Engineer: The target is a lipocalin-like domain-containing protein from Myroides odoratus.

Target sequence: MKNFSLLFLLLIGGAVYAQGIEGIWRTGELLTYRVKEQYVMTFVNRNDETVEVALYGNFIVFKDDGTFTSNYAAPCGNDCFTSSEGVFTYKGQDQVVLTLHQVEQSGTCSSSRVETVELGVYDIQREKDRLLLSKHKK

Starting minibinder: QRRRSAAERRRIVRRAAERFIREARRQGFRFTRSDARRYAQQFKQYMLINGYSLSVARYARRYFLRRVRRLQ

Backbone model:
């Protein structure tokens, strides 16, 4: 019996600019009301077929229209799955302001929190295929 | 930015669902009613990864729950 997790298709629509954060990223932490000092992300390459296993875990999608989503995915359908959405706005060349609008959970649980909260200003550090967003110190 | 009608949302989600089902079957995947919630959750995640809003993806999950039941 085959695991359904292998069926995810990674389609990245739109042009990728080297200076932007737009794209699909694997992350250690979702963007939720539990604000983190740092988010470390690895770019998801849609041309790598072995990345179907990488469809499990935590993801952030920064979209061309200035919105983001983040979500948890797992092969088991009996889990509590968290998803979020909000907006991001560049501040200069090396900073982004993240603003969260909603977090919801579905699956074996059901919850929704709709509250606009500015997560903070984050410094952008780009490495080969990693993106680091670190909360700007005042 | 501005979302269109509910009919447009349904059309978008229906088209995406048929692509998702077609690809799954091409890979030898079998849809069963006992796993319908898992498939619907996976389709929601597929929609999010493909750049759709949380609102559209939430609707997509509900749509897919109904759609999968008709595959059996």
């Amino acid at each position: 019996m085959k695991n359904f997790s292998l069926l995810f298709l990674l389609l990245i629509g739109g042009a990728v600019y080297a200076q932007g954060i737009e794209g699909i990223w694997r992350t250690g932490e979702l963007l939720t009301y539990r604000v983190k000092e740092q988010y470390v992300m690895t770019f998801v390459n849609r041309n790598d077929e072995t990345v179907e296993v990488a469809l499990y875990g935590n993801f952030i999608v920064f979209k061309d229209d200035g919105t983001f989503t983040s979500n948890y995915a797992a092969p088991c359908g009996n889990d509590c799955f968290t998803s979020s959405e909000g907006v991001f706005t560049y501040k200069g060349q090396d900073q982004v302001v993240l603003t969260l609008h909603q977090v919801e959970q579905s699956g074996t649980c059901s919850s929704s929190r709709v509250e606009t909260v500015e997560l903070g200003v984050y410094d952008i550090q780009r490495e080969k295929d990693r993106l680091l967003l670190s909360k700007h110190k005042k | 930015q501005r979302r269109r009608s509910a009919a447009e949302r349904r059309r978008i989600v229906r088209r995406a669902a048929e692509r998702f089902i077609r690809e799954a079957r091409r890979q030898g995947f079998r849809f069963t009613r006992s796993d319908a919630r898992r498939y619907a959750q996976q389709f929601k995640q597929y929609m999010l990864i493909n750049g759709y809003s949380l609102s559209v993806a939430r609707y997509a999950r509900r749509y897919f729950l109904r759609r999968v039941r008709r595959l059996q």

Analyst: Every structure and binding outcome here is a computed prediction, not a measurement.

Engineer: Would Asp35→Tyr with Leu54→Tyr be a step backward for this binder?

Analyst: Yes, predicted binding worsens sharply, and no reliable pose emerges. The binder's loop residue Asp35 has no steady contact to lose. Its Leu54, in helix 3, rests against target Glu85, Gln102 and Glu104 and hydrogen-bonds to Glu85 through its backbone. Tyrosine may be too bulky there, though either substitution could be responsible.

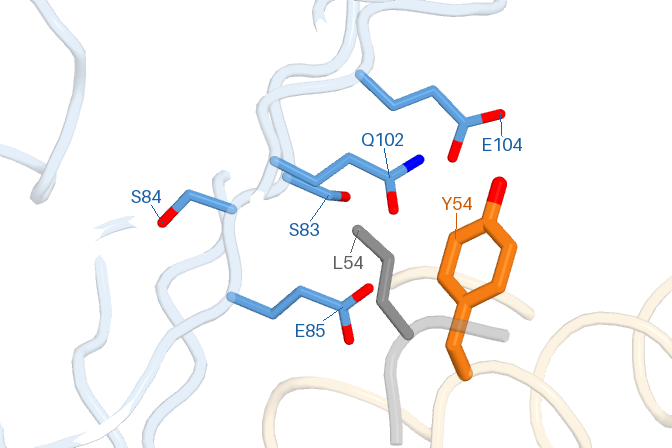
Leu54→Tyr near target Glu85, Gln102 and Glu104, with the old side chain gray, the new one orange and target residues blue. In every panel, a dashed line is a polar contact in that particular model; the discussion ignores those that don't recur across predictions.

Engineer: Would Gln41→Met with Ser53→Arg help or hurt the interaction?

Analyst: Hurt, badly, in the prediction, with no dependable placement. Binder Gln41, in helix 2, lies against target Phe81 and hydrogen-bonds to Ser106, a bond methionine is ill suited to make. The binder's loop residue Ser53 only grazes target Lys63 and Glu85, and arginine might crowd that edge or repel the lysine.

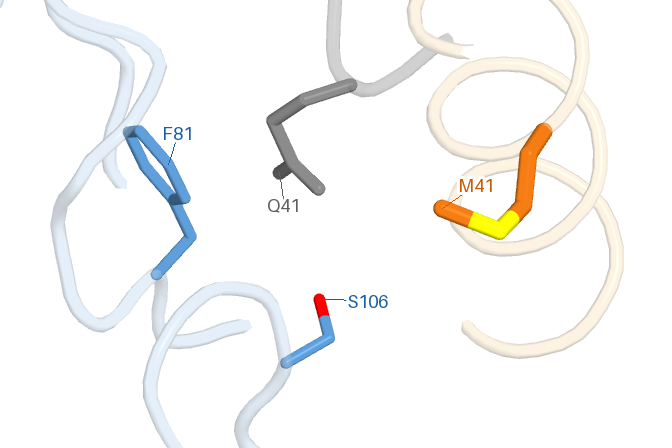
Gln41→Met near target Phe81 and Ser106, with the variant laid onto the earlier pose.

Engineer: Is binding preserved with Gln45→Leu and Leu54→Asn?

Analyst: No, it's predicted to fall steeply, and the pose is uncertain. Binder Gln45, in helix 2, touches target Ala73 and hydrogen-bonds to the Tyr72 backbone. Leucine removes that bonding amide, while asparagine takes nonpolar surface from position 54. Both sites may have the wrong chemistry.

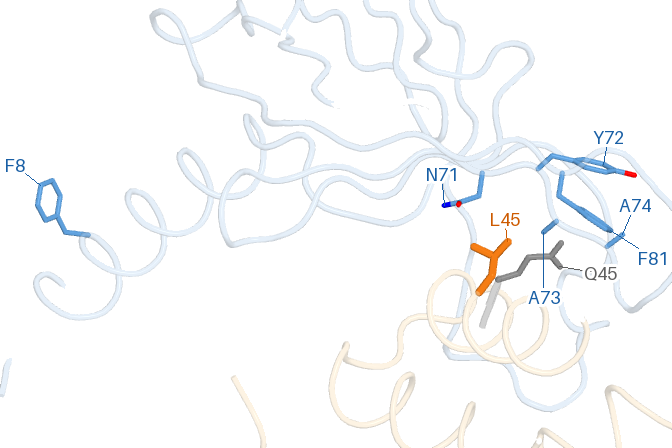
Gln45→Leu near target Asn71, Tyr72 and Ala73.

Engineer: How should Asp35→Tyr with Lys44→Glu rank against the current lead?

Analyst: Far below it in predicted binding, without a credible pose. Binder Lys44, in helix 2, forms a salt bridge with target Glu104, so glutamate would put like charges together. That is a plausible cause, although Tyr35 comes along too.

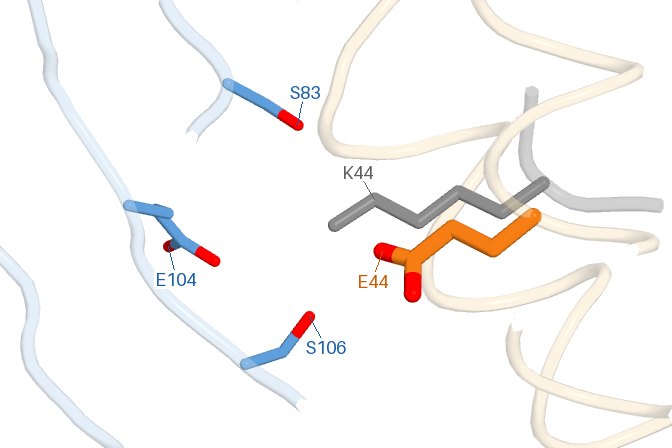
Lys44→Glu near target Ser83, Glu104 and Ser106.

Engineer: Does Gln42→Arg with Tyr52→Pro gain or lose affinity?

Analyst: It loses much of its predicted affinity and finds no settled position. Binder Gln42, in helix 2, only brushes target Tyr56 and Pro75, as binder Tyr52 does Lys63 and Thr69, so lost contacts explain little. Proline might distort the binder's loop, where neighboring Gly51 hydrogen-bonds through its backbone to target Lys63.

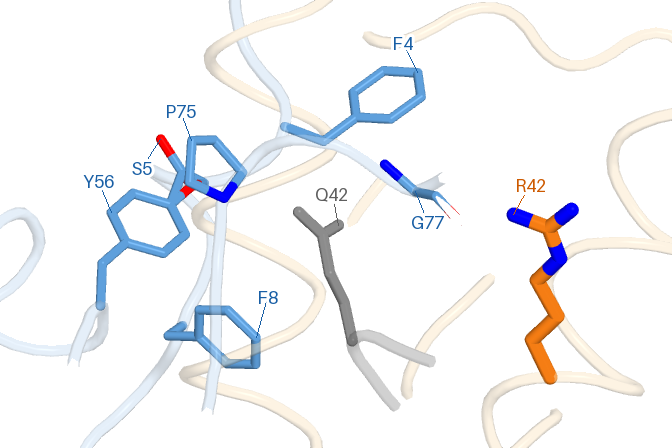
Gln42→Arg near target Tyr56 and Pro75, with the variant laid onto the earlier pose.

Engineer: Would Ile49→Tyr with Leu54→Asn be a step backward?

Analyst: Yes, a long one by prediction, leaving the docking unresolved. Binder Ile49, in helix 2, sits on a hydrophobic patch formed by target Ile24 and Phe59. Tyrosine brings a large ring and a hydroxyl that may not fit, while Asn54 again replaces a well-seated leucine.

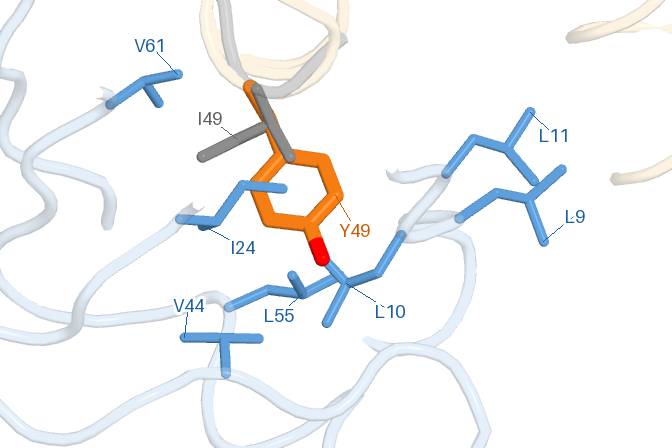
Ile49→Tyr near target Ile24, Leu55 and Val61, with the variant laid onto the earlier pose.

Engineer: Would Lys44→Ser with Ile49→Trp help or hurt?

Analyst: It's expected to hurt greatly, and no trustworthy complex forms. Serine cannot replace the salt bridge to target Glu104, and tryptophan may overfill the space beside target Ile24 and Phe59.

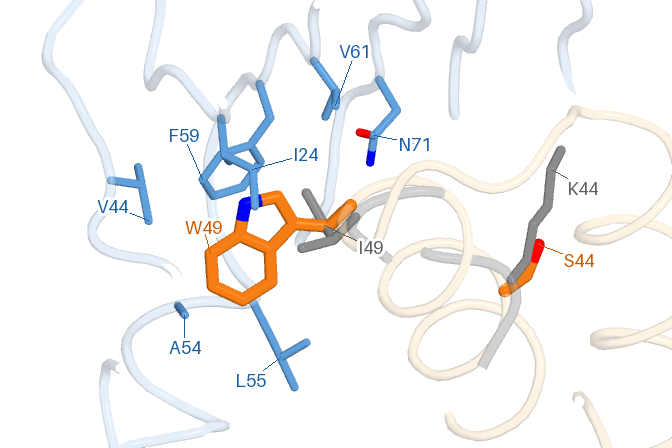
Ile49→Trp and Lys44→Ser, with target Ile24, Phe59, Val61 and Asn71.

Engineer: Is binding preserved with Gln41→Tyr and Leu54→Gln?

Analyst: No, computed binding drops heavily, with no clear pose. Tyrosine could in principle stack on target Phe81, but may lack room. Glutamine looks suited to the polar target residues around binder position 54, yet their side chains have nonpolar stems that leucine may cover better.

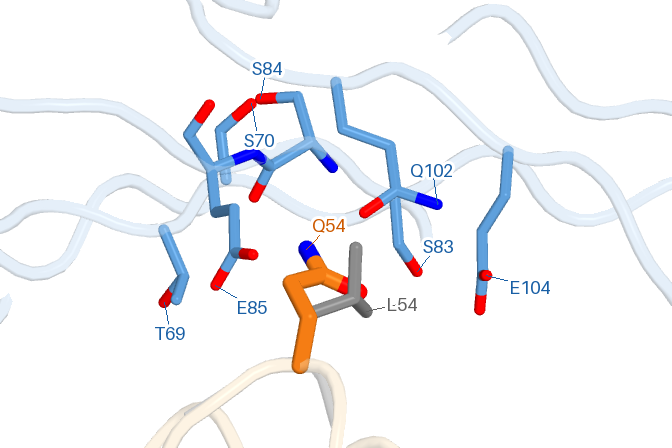
Leu54→Gln near target Glu85, Gln102 and Glu104, with the variant laid onto the earlier pose.

Engineer: Where does Leu48→Phe with Arg58→Lys rank?

Analyst: Far below the current lead, the prediction says, and its placement is unreliable. Binder Leu48, in helix 2, nestles against target Thr69 and Asn71, where a rigid ring may sit poorly. Binder Arg58, in helix 3, forms another salt bridge with target Glu104. Lysine keeps the charge but has less reach and fewer hydrogen-bond options.

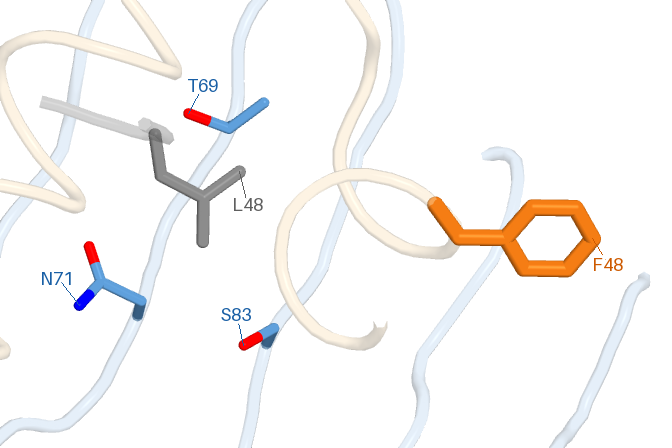
Leu48→Phe near target Thr69, Asn71 and Ser83, with the variant laid onto the earlier pose.

Engineer: Does Arg30→Met with Leu48→Thr gain or lose affinity?

Analyst: It loses a great deal of modelled affinity and has no convincing pose. The binder's loop residue Arg30 makes no lasting contact, so suspicion leans toward position 48. Threonine is shorter, more polar and less comfortable in a helix, and may cover target Thr69 and Asn71 poorly.

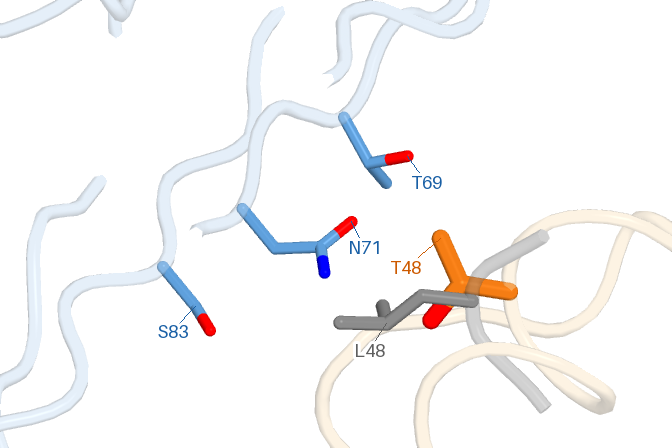
Leu48→Thr near target Thr69, Asn71 and Ser83.

Engineer: Would Asp35→Ser with Ile49→Val be a step backward?

Analyst: Yes, predicted binding is much worse. Binder position 35 still has no steady contact. Val49 keeps target Phe59 and meets Leu55, but loses Ile24. Being one carbon shorter may leave the patch underfilled, though Ser35 could matter indirectly.

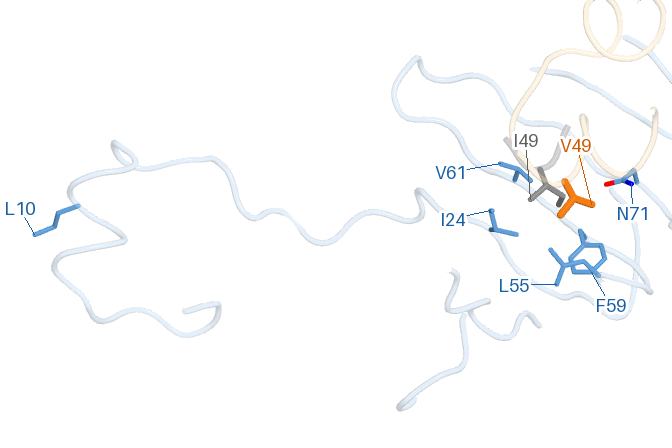
Ile49→Val near target Ile24, Leu55 and Phe59.

Engineer: Would Gln41→Ala with Gln45→Asn help or hurt?

Analyst: Help, according to the prediction, and this variant becomes the current lead. Binder Ala41 keeps contact with target Phe81 but gives up the Ser106 hydrogen bond. Binder Asn45 still touches target Ala73 and trades the Tyr72 backbone bond for bonds to Asn71 and the Leu55 backbone. Binder Gln42 also settles against target Tyr56. Shorter side chains may let helix 2 sit more snugly, but the credit belongs to the pair.

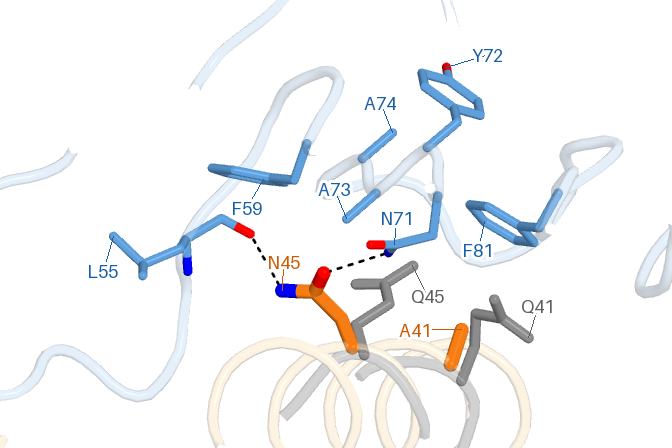
Gln45→Asn and Gln41→Ala near target Leu55, Asn71, Ala73 and Phe81.

Engineer: With Ala41 and Asn45 carried forward, is binding preserved after Gln1→Asn and Leu48→Met?

Analyst: No, it's predicted to be greatly reduced. Binder position 1 has no steady contact either way. Met48 keeps target Thr69 and Asn71 and even adds Ser83, so the contacts don't explain the loss. Methionine's flexibility may cost more than the extra contact returns.

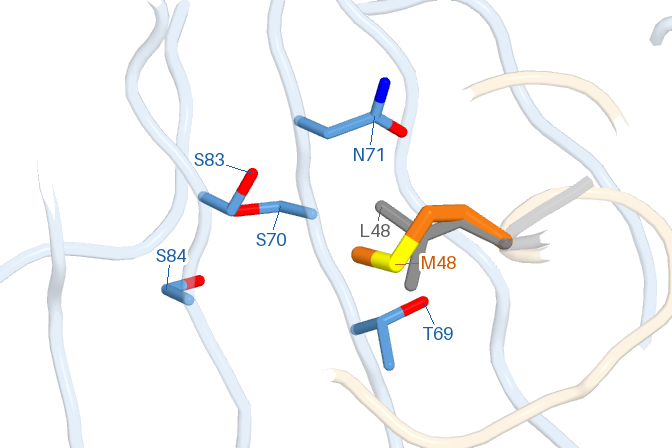
Leu48→Met near target Thr69, Asn71 and Ser83.

Engineer: How should Asn45→Gln with Ile49→Leu rank?

Analyst: Below the current lead in predicted binding. Binder Gln45 keeps target Ala73 and the Leu55 backbone bond but loses the bond to Asn71. Binder Leu49 keeps target Leu55 and Phe59 and gains a backbone hydrogen bond to Arg46, but leaves Ile24. Binder Gln42 also comes off target Tyr56. The longer amide may shift the helix, though the two effects can't be separated.

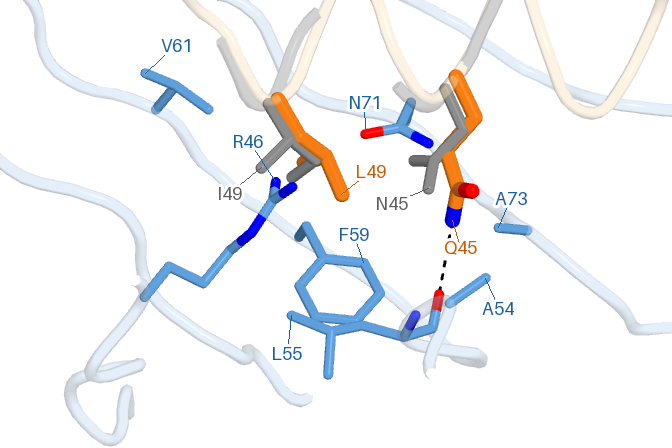
Ile49→Leu and Asn45→Gln near target Arg46, Leu55, Phe59 and Asn71.

Engineer: Does Leu54→Ser with Arg61→Leu gain or lose affinity?

Analyst: It's predicted to lose heavily, with no well-defined pose. In the current lead, binder Leu54 spans target Ser84, Glu85, Gln102 and Glu104, a surface probably too broad for serine. Binder Arg61, in helix 3, only skims target Ser106 and Gly107, though leucine also removes a positive charge from this part of the interface.

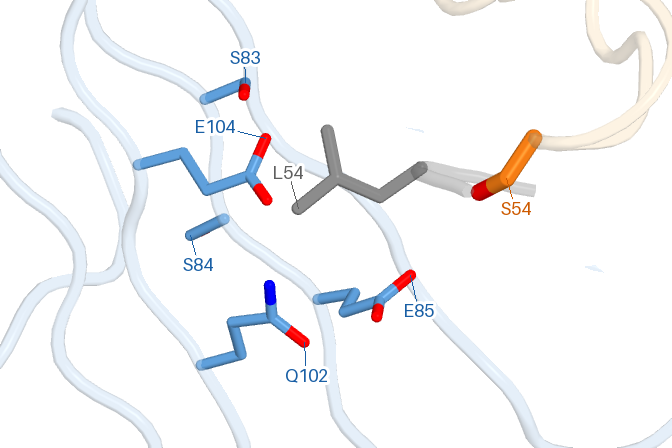
Leu54→Ser near target Ser84, Glu85, Gln102 and Glu104.

Engineer: Would Glu23→Pro with Leu48→Arg be a step backward?

Analyst: Yes, computed binding worsens severely, and the arrangement is in doubt. Binder Glu23 leans on target Val53 from helix 1, which proline could kink. Arginine puts a long, charged side chain where leucine meets target Thr69 and Asn71. Either could disrupt the fit.

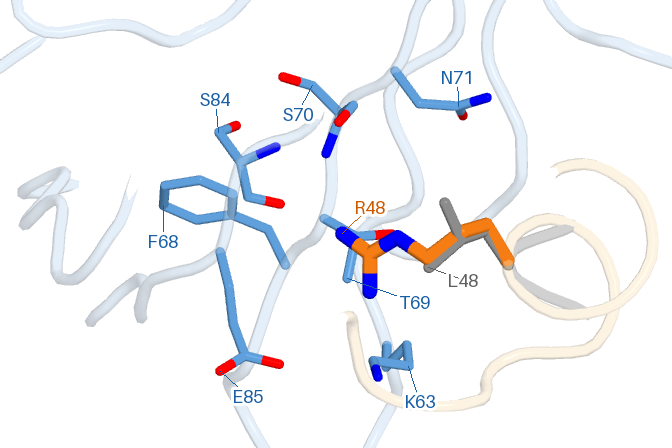
Leu48→Arg near target Lys63, Thr69 and Asn71, with the variant laid onto the earlier pose.

Engineer: Would Arg37→Gln with Ile49→Leu help or hurt?

Analyst: It's predicted to help, and both substitutions join the current lead. In helix 2, binder Arg37 only grazes target Gly77 and Asn78, and Gln37 is just as lightly engaged with Gly77 and Gly107. Binder Leu49 drops target Leu55 but holds Ile24 and Phe59, while binder Phe29 gains contact with target Ala54. Leu49 lost Ile24 when paired with Gln45, so its value may depend on its neighbors. Neither substitution is isolated here.

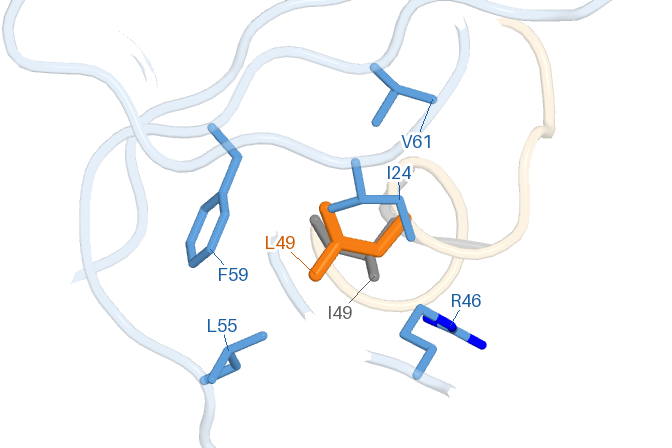
Ile49→Leu near target Ile24, Leu55 and Phe59.

Engineer: Is binding preserved with Arg2→Lys and Ala41→Gln?

Analyst: No, the prediction is far weaker. Binder position 2 makes no steady contact before or after. Gln41 keeps target Phe81 and restores the Ser106 hydrogen bond, but binder Arg38 loses its contacts with target Pro75 and Cys76, including a bond to the Pro75 backbone. The larger side chain may hold helix 2 away from that loop.

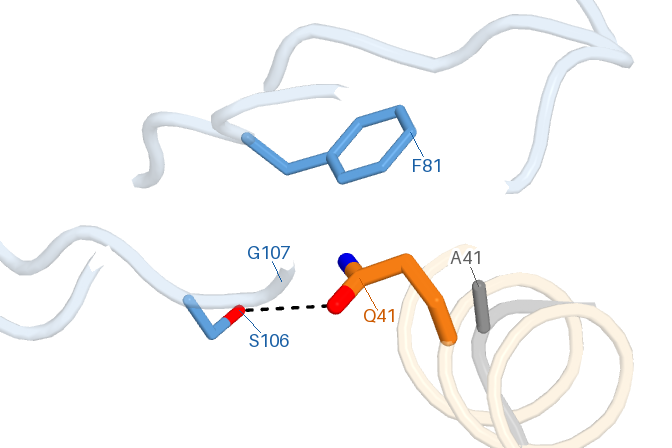
Ala41→Gln near target Phe81 and Ser106, with the old binder laid onto the new pose.

Engineer: How should Ala41→Gln with Gln42→Arg rank?

Analyst: Below the current lead, as modelled. Binder Gln41 again bonds to target Ser106, and binder Arg38 again loses target Pro75. Binder Arg42 keeps a hydrogen bond to target Tyr56 but not glutamine's close packing, and binder Phe29 leaves target Ala54. The repeated loss at Pro75 suggests that glutamine at 41 costs more than its bond earns, although it always comes with another substitution.

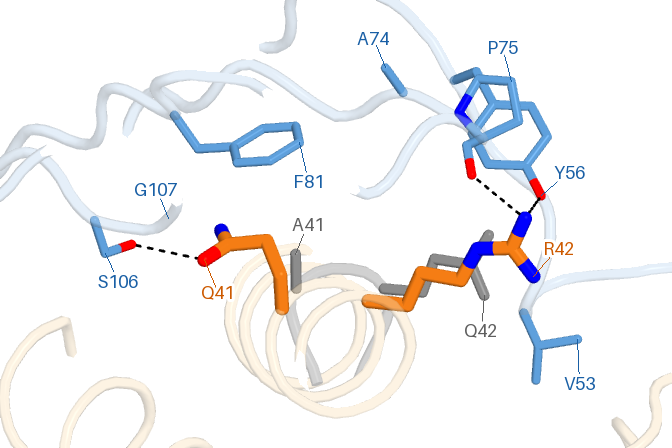
Gln42→Arg and Ala41→Gln near target Tyr56, Pro75, Phe81 and Ser106.

Engineer: Which design is best overall?

Analyst: The one carrying Arg37→Gln, Gln41→Ala, Gln45→Asn and Ile49→Leu. Its predicted binding is far better than the starting design's, and its modelled interface is confident.

Final sequence: QRRRSAAERRRIVRRAAERFIREARRQGFRFTRSDAQRYAAQFKNYMLLNGYSLSVARYARRYFLRRVRRLQ

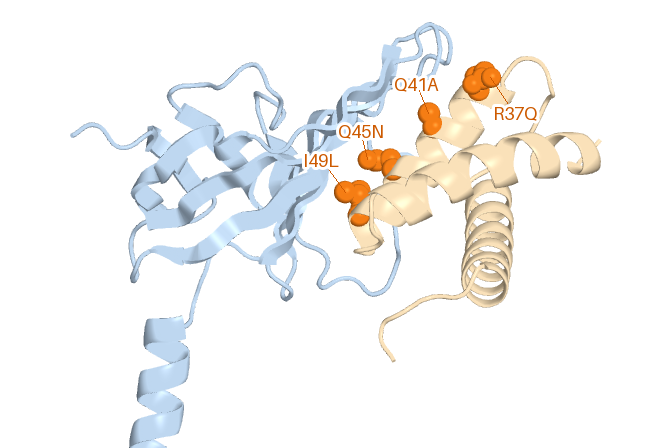
The whole final complex, with the target pale blue, the binder pale orange and side chains that differ from the start as orange spheres.

Engineer: What does this target want from a binder?

Analyst: The predictions favor a close-fitting helix 2 supported by helix 3, with the caution that every substitution comes in a pair. They favor binder leucines at 48 against target Thr69 and Asn71, at 49 against Ile24 and Phe59, and at 54 across Ser84, Glu85, Gln102 and Glu104. Isoleucine also serves at 49. They favor a small residue at 41 beside target Phe81, a short amide at 45 bonding to Asn71, and positive charges at 44 and 58 paired with Glu104.

Around that core, binder Arg38 holds the target's Pro75 loop, Gln42 meets Tyr56, and the Gly51 backbone bonds to Lys63. Binder Phe20, Glu23 and Phe29 gather on target Val53.

The predictions disfavor variants with aromatic or smaller residues at the three leucine positions, methionine or arginine at 48, polar residues at 54, no positive charge at 44, or proline at 23 or 52. An added contact is not enough if the fit around it suffers.